# Redesigning a minibinder for the YfcL protein of Catenovulum

Our target was YfcL protein from Catenovulum, and the binder was a minibinder of 69 residues.

Target sequence: MQQAQEFLDEIENKLDALVANADEDTLFTSGYLRGHIMLAAGYLENDNKMTIDNIISATNDSLEKAIAAGELSDEDQVLVKSLWASLL

Starting binder sequence: MPSFQIIVRPLANIKGTYFVIAREIESKLIVATLKYDAETGEFYVLYYDVDDEELEEIESEVREIIAKL

None of these binders was ever made or tested: the structures and the effects on binding are all computed predictions.

## Variant 1: R23->A and L46->K

The first variant combined R23->A on the binder's strand 2 with L46->K on strand 4. It was inferior by the score, so the starting design remained the baseline. In the baseline, the R23 side chain hydrogen-bonded to the backbone of target V19 and A20 and lay against target L27. A23 kept no steady contact. L46 had rested on target G35 and H36, whereas K46 only grazed target L39. Losing hydrogen bonds and nonpolar contact together probably explains the drop, though the two edits were not separated.

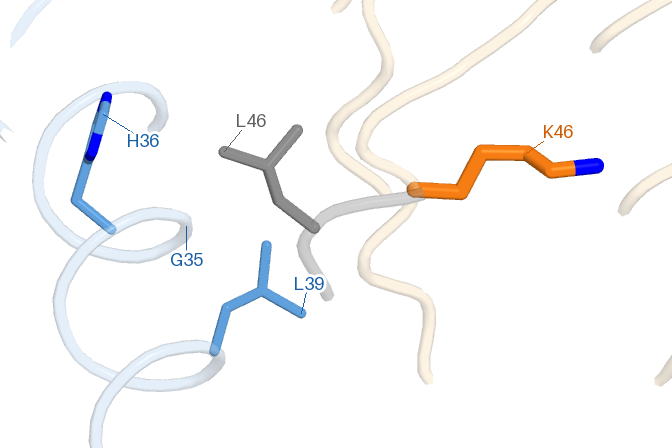
Close-up of L46->K, with the old side chain in gray, the new one in orange and target residues G35, H36 and L39 in blue. Throughout, dashed lines are the polar contacts of just the one model drawn; the text counts only contacts that most of the models share.

## Variant 2: R23->W and K35->R

Next came R23->W, at the same strand 2 position, with K35->R on strand 3. This pair is predicted to destabilize the complex badly, and the baseline stood. R35 held the salt bridge to target E71 that K35 had made, so the visible damage was at position 23. There, W23 lost the hydrogen bonds to the backbone of target V19 and A20 and just skimmed V19 and L27. A bulky aromatic ring likely could not replace a long, charged side chain here.

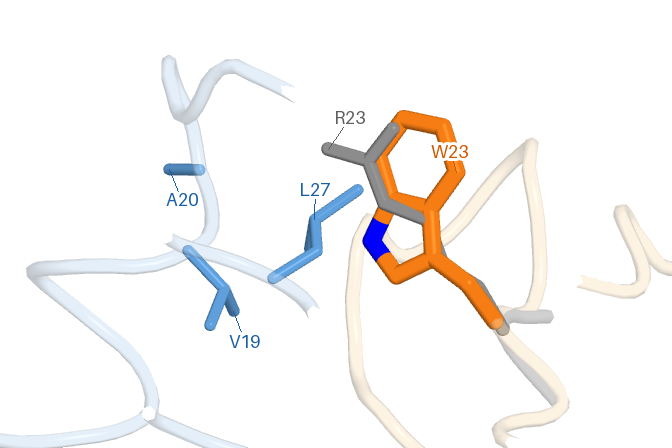
Close-up of R23->W beside target residues V19, A20 and L27.

## Variant 3: F19->V and I30->A

Here F19->V on strand 2 was joined by I30->A on strand 3. The score hardly moved, and the baseline was kept. F19 had sat against target F28, G31 and Y32; the smaller V19 of the binder still reached F28 and Y32. A30 was left with only faint contact to target V19, L27 and R34. Elsewhere, binder I21 gained target L27, and the T33 side chain gained a hydrogen bond to the backbone of target G31. Those gains may have offset the lost bulk.

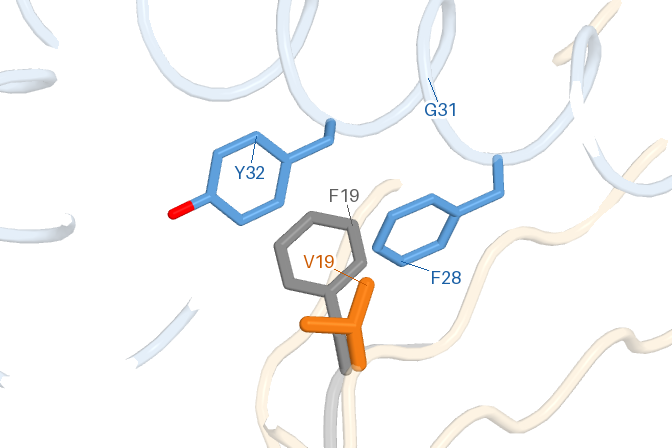
Close-up of F19->V, showing target residues F28, G31 and Y32.

## Variant 4: I21->V and R23->K

The fourth variant made two edits on strand 2, I21->V and R23->K. It is predicted to boost binding, and both edits passed into a new baseline. K23 did everything R23 had done: its side chain hydrogen-bonded to the backbone of target V19 and A20, and it lay against target L27. V21 kept target G31 but let go of F28. Nearby, binder I30 picked up target L27 and S30. One plausible reason is that the slimmer valine let its neighbors settle better, but neither edit was tried alone.

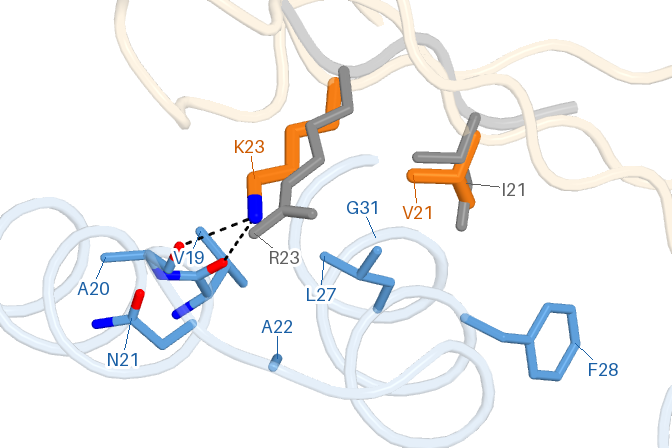
Close-up of R23->K and I21->V among target residues including V19, A20, L27, F28 and G31.

## Variant 5: R9->N and I14->R

This variant paired R9->N on strand 1 with I14->R in the loop that follows. It is predicted to diminish binding, so the baseline did not change. R9 had formed a salt bridge with target D25; N9 still touched target F28 but, being uncharged, could not keep that bridge. I14 had nestled against target A69, G70 and E71, and R14 made only glancing contact with all three. The lost charge pairing and the lost nonpolar contact are both reasonable suspects.

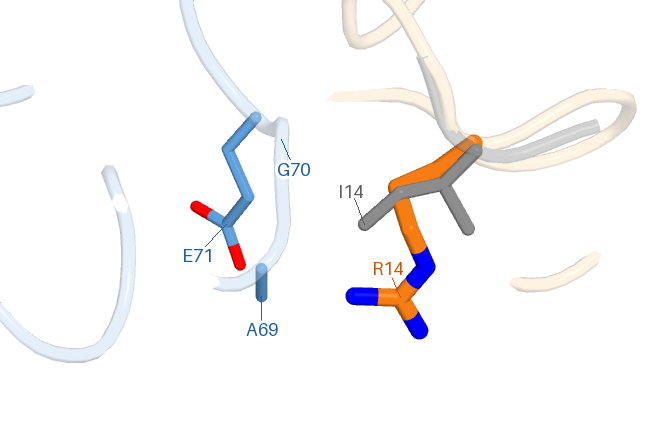
Close-up of I14->R next to target residues A69, G70 and E71.

## Variant 6: I7->V and K28->G

Now I7->V on strand 1 was tried with K28->G on strand 3. The result was inferior by the score, and the baseline held. V7 still met target E24 and L27, as I7 had. G28, with no side chain, merely brushed target V19 and A20, where K28 had made firm contact with A20. Binder R9 gained a salt bridge with target D76, which evidently did not compensate. The loss of side-chain contact at position 28 is the likeliest cause the contacts offer.

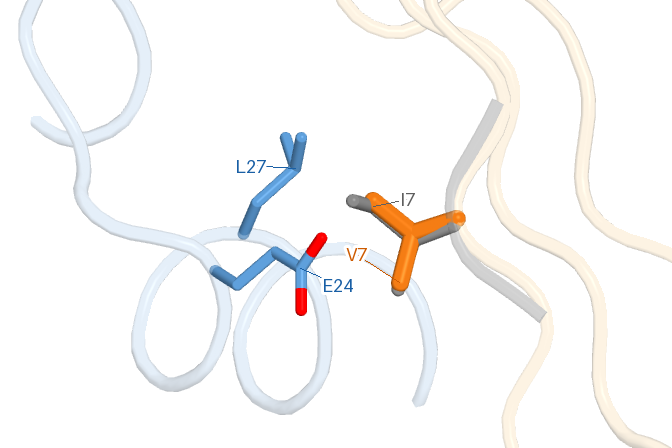
Close-up of I7->V facing target residues E24 and L27.

## Variant 7: F19->L and L46->F

F19->L on strand 2 came together with L46->F on strand 4. The pair is predicted to destabilize the complex, and the baseline stayed. L19 kept target F28 and Y32 and reached E71, but left G31. F46 rested on target G35 and H36 just as L46 had. The larger change was next door: binder I14 lost its contacts with target A69, G70 and E71. That loss of nonpolar contact may account for the result, more than anything seen at the edited positions.

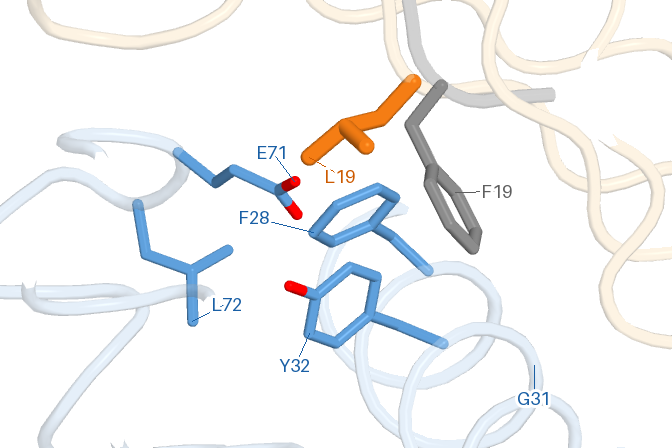
Close-up of F19->L with target residues F28, G31, Y32, E71 and L72.

## Variant 8: V21->M and L46->F

L46->F returned, this time with V21->M on strand 2. By the score this variant was inferior, leaving the baseline in place. On paper both edits added contact: M21 touched target L27 and F28 as well as G31, and F46 added target L39 to G35 and H36. The neighbors paid, however. Binder I7 lost target E24, and K23 lost its hydrogen bond to the backbone of A20 and its contact with L27. The longer methionine may have crowded them.

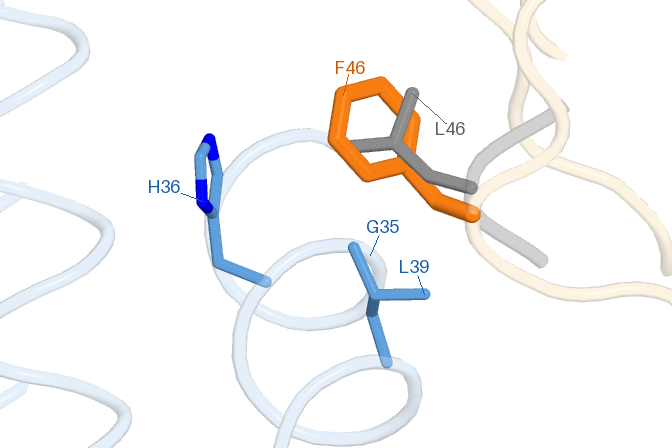
Close-up of L46->F against target residues G35, H36 and L39.

## Variant 9: L29->K and R63->K

L29->K on strand 3 was combined with R63->K on the binder's helix. Predicted binding was essentially level with the baseline, which was retained. Position 63 had no steady contact with the target before or after. K29 stayed against target D16, as L29 had, and added a salt bridge to it. That sounds like a clear gain, yet the score did not show one; an exposed salt bridge often pays for itself only partly, because both charges must give up water.

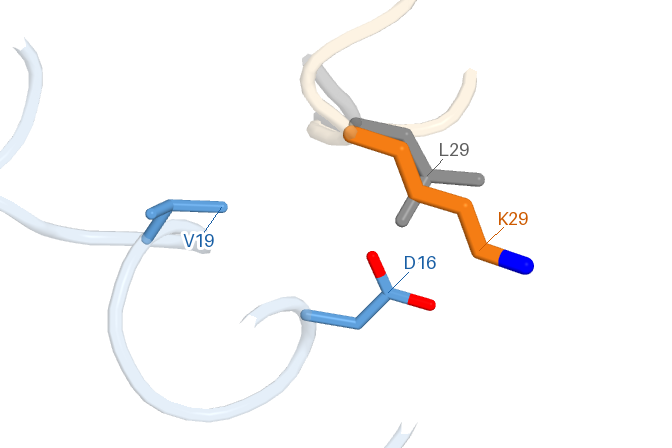
Close-up of L29->K near target residues D16 and V19.

## Variant 10: N13->Q and Y47->I

The tenth variant held N13->Q in the loop after strand 1 and Y47->I on strand 4. It is predicted to weaken binding, and the baseline was unchanged. Q13 preserved both the backbone hydrogen bond with target G70 and the contact there. I47 still covered target R34 and M38, as Y47 had, and added G35. The only contact lost was binder I14's with target E71. These contacts do not really explain the decline, and the two edits cannot be told apart.

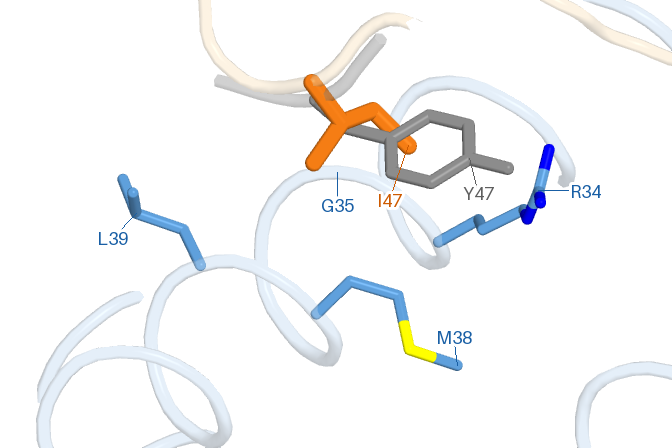
Close-up of Y47->I with target residues R34, G35, M38 and L39.

## Variant 11: V21->Y and L29->F

Two aromatic residues went in together: V21->Y on strand 2 and L29->F on strand 3. The variant was far inferior by the score, and the baseline remained. F29 kept L29's contact with target D16. Y21 gave up target G31 but lay against L27 and F28, with a side-chain hydrogen bond to the backbone of F28. Meanwhile, binder I7 lost target E24 and L27, and K23 lost its hydrogen bond to the backbone of A20. Tyrosine's bulk probably pushed these neighbors aside.

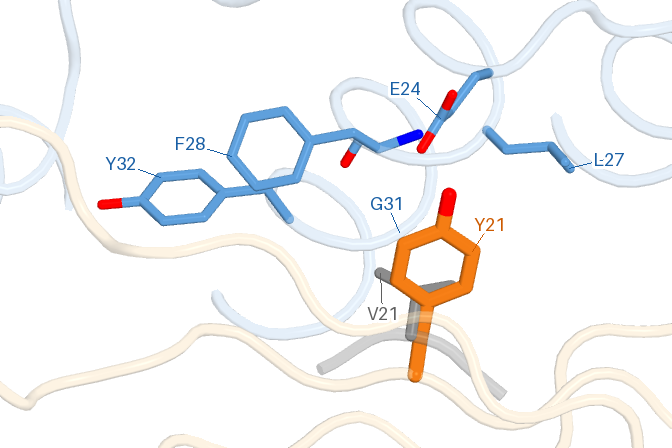
Close-up of V21->Y among target residues E24, L27, F28, G31 and Y32.

## Variant 12: I14->V and L29->R

I14->V, in the loop, was tested with L29->R on strand 3. The score came out about even, so the baseline was not replaced. The shorter V14 kept target E71 but lost A69 and G70. R29 still touched target D16, though its positive charge also sat close to target R34. Binder I30 gained contact with that same R34. Small gains and losses may simply have cancelled, with repulsion between like charges among the costs.

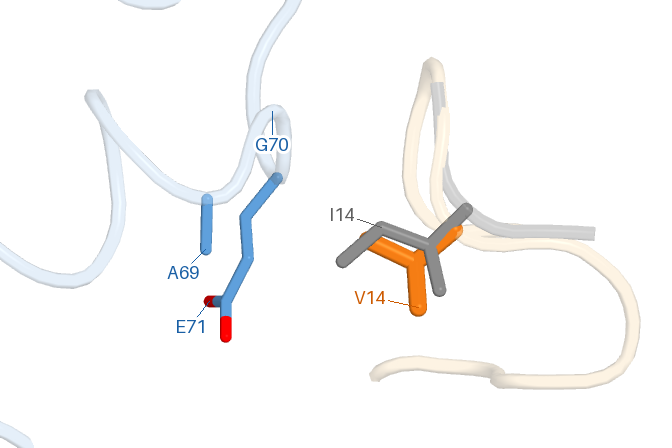
Close-up of I14->V by target residues A69, G70 and E71.

## Variant 13: V21->P and L46->S

This variant set V21->P on strand 2 beside L46->S on strand 4. It is predicted to destabilize the complex strongly, and the baseline stood. P21 only skirted target L27, F28 and G31, where V21 had sat firmly on G31. S46 kept target G35 but lost H36. Binder I14 also lost target A69, and Y44 lost L39. Proline is a poor fit for a strand, which likely contributed, but the small, polar serine came with it and may share the blame.

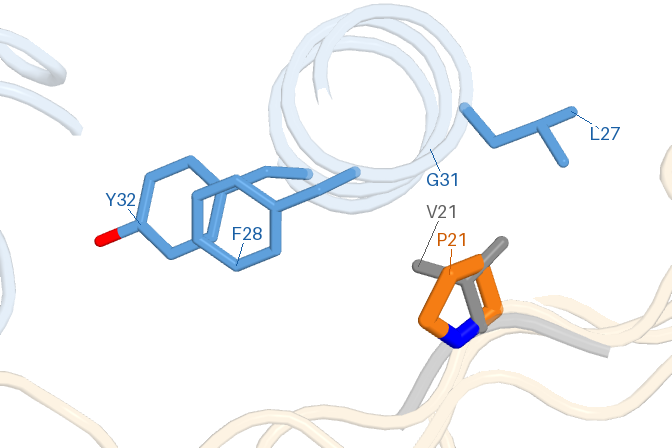
Close-up of V21->P near target residues L27, F28, G31 and Y32.

## Variant 14: L11->F and F19->I

L11->F in the loop was paired with F19->I on strand 2. The score barely distinguished it from the baseline, which was kept. F11 stayed on target E71, as L11 had. I19 held target F28 and Y32 and exchanged G31 for E71. Around them, binder I7 gained target F28 and R9 gained a salt bridge with D76, while I14 lost A69 and G70. A branched nonpolar residue seemingly could stand in for phenylalanine at 19, at least in this pairing.

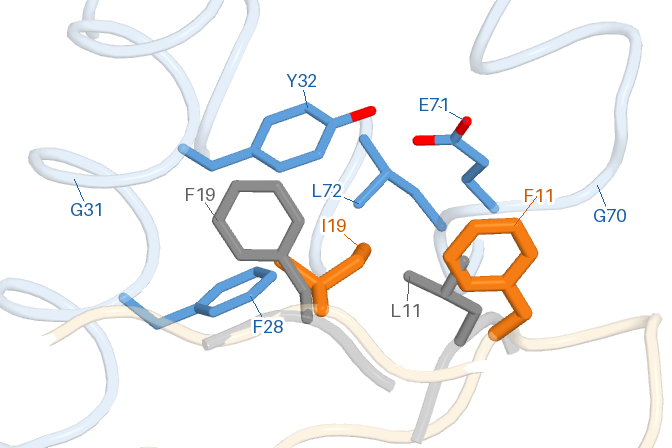
Close-up of F19->I and L11->F with target residues F28, G31, Y32, G70, E71 and L72.

## Variant 15: I7->L and I30->V

I7->L on strand 1 was joined by I30->V on strand 3. This variant was superior by the score and became the new baseline, carrying both edits. L7 kept target E24 and L27 and added F28. V30 held target V19, gave up L27 and S30, and gained R34. Binder V21 now also met target L27, and the N13 side chain gained a hydrogen bond to the backbone of G70. Leucine's extra nonpolar contact with F28 is a likely help, though V30 may have contributed too.

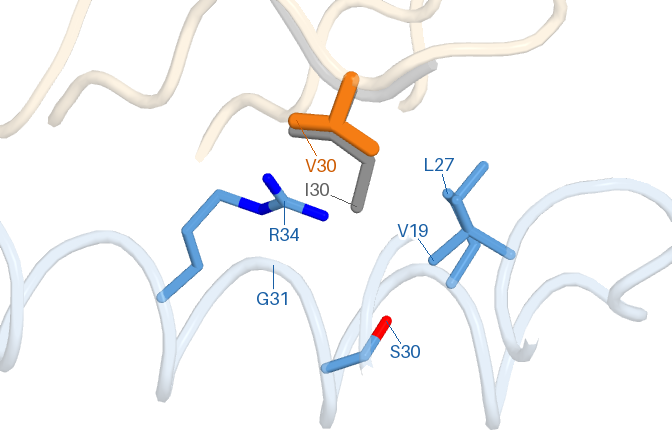
Close-up of I30->V with target residues V19, L27, S30, G31 and R34.

## Variant 16: A12->S and F19->Q

A12->S in the loop was introduced with F19->Q on strand 2. Binding is predicted to diminish sharply, and the baseline held. S12 kept the backbone hydrogen bond with target E71 and the contact with L72, and its side chain added a hydrogen bond to the backbone of S73. Q19 still reached target F28 and Y32, but lost G31. Binder N13 lost its side-chain hydrogen bond to G70. Polar glutamine was probably a poor partner for two aromatic residues.

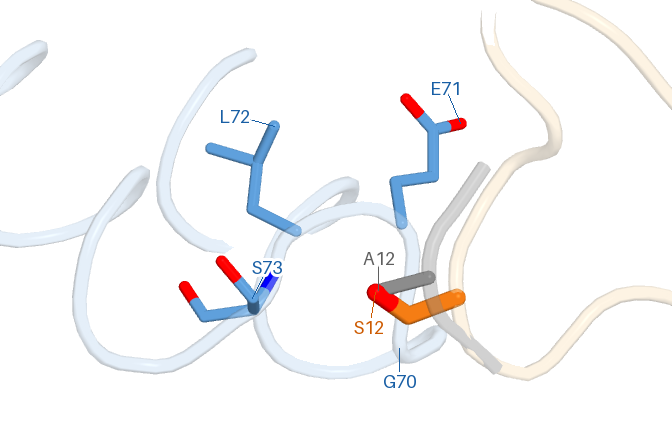
Close-up of A12->S alongside target residues G70, E71, L72 and S73.

## Variant 17: A12->Q and F19->L

The same two positions changed again, to A12->Q and F19->L. This variant was far inferior by the score, so the baseline stayed put. Q12 kept the backbone hydrogen bond with target E71 and touched E71, L72 and S73. L19 kept target F28 and Y32 but not G31. Binder I14 lost target A69 and G70, and N13 again lost its side-chain hydrogen bond to G70. The larger glutamine may have disturbed the loop, although L19 could also have played a part.

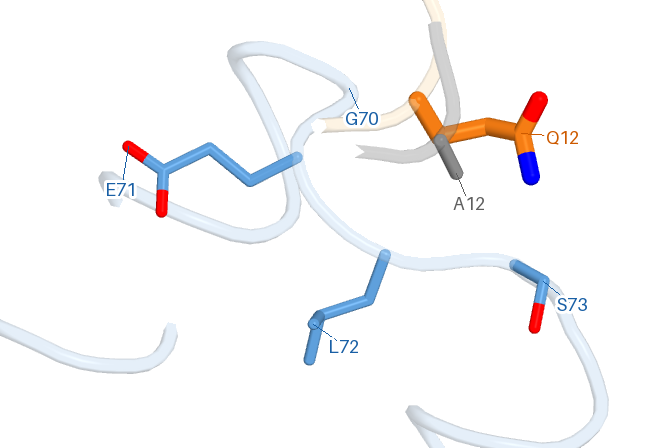
Close-up of A12->Q against target residues G70, E71, L72 and S73.

## Variant 18: N13->K and T33->A

N13->K in the loop accompanied T33->A on strand 3. The pair is predicted to stabilize the complex, and both edits entered the baseline. K13 kept the backbone hydrogen bond and contact with target G70 but lost N13's side-chain hydrogen bond there. A33 only grazed target G31 and G35, and F19 lost G31, while K23 regained L27. The contacts alone do not explain the gain; a positive charge near the loop that carries target E71 may have helped.

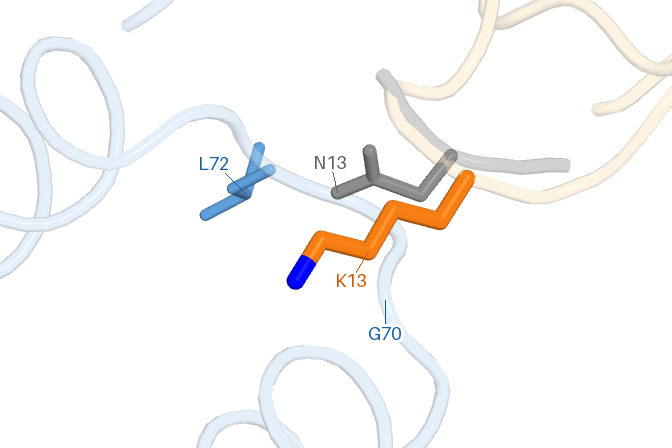
Close-up of N13->K by target residues G70 and L72.

## The final design

The last baseline was the best design overall, far superior to the start by the score. It carried I7->L, N13->K, I21->V, R23->K, I30->V and T33->A.

Final binder sequence: MPSFQILVRPLAKIKGTYFVVAKEIESKLVVAALKYDAETGEFYVLYYDVDDEELEEIESEVREIIAKL

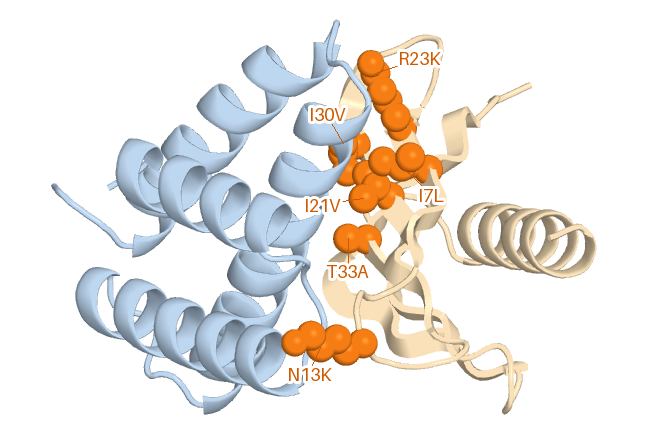
The whole final complex, with the target in pale blue, the binder in pale orange and the side chains that differ from the start as orange spheres.

## What this target wants from a binder

The predictions favor a nonpolar patch from binder positions 7, 19 and 21 against target L27, F28, G31 and Y32. Leucine at 7 looked best. At 19, phenylalanine was never beaten; valine and isoleucine came out level, while leucine and glutamine appeared only in losing pairs. Position 21 favored compact valine: methionine, tyrosine and proline all came in weaker variants.

Position 23 favored a long, positive side chain that hydrogen-bonds to the backbone of target V19 and A20. Charge also seemed useful at 9 and 35, facing target D25 and D76, and E71, respectively.

In the loop, small A12 and nonpolar I14 suited the target's A69 to S73 stretch, with valine tolerated at 14. Lysine at 13 came with a gain, shared with A33. At 46, every replacement for leucine sat in a losing variant, so leucine is the safer choice. Position 29 tolerated lysine or arginine.

What to avoid is bulk at 21, loss of the positive charge at 23, and larger or polar replacements at 12. Because the edits came in pairs, most of these lessons remain probable rather than proven, even within the predictions.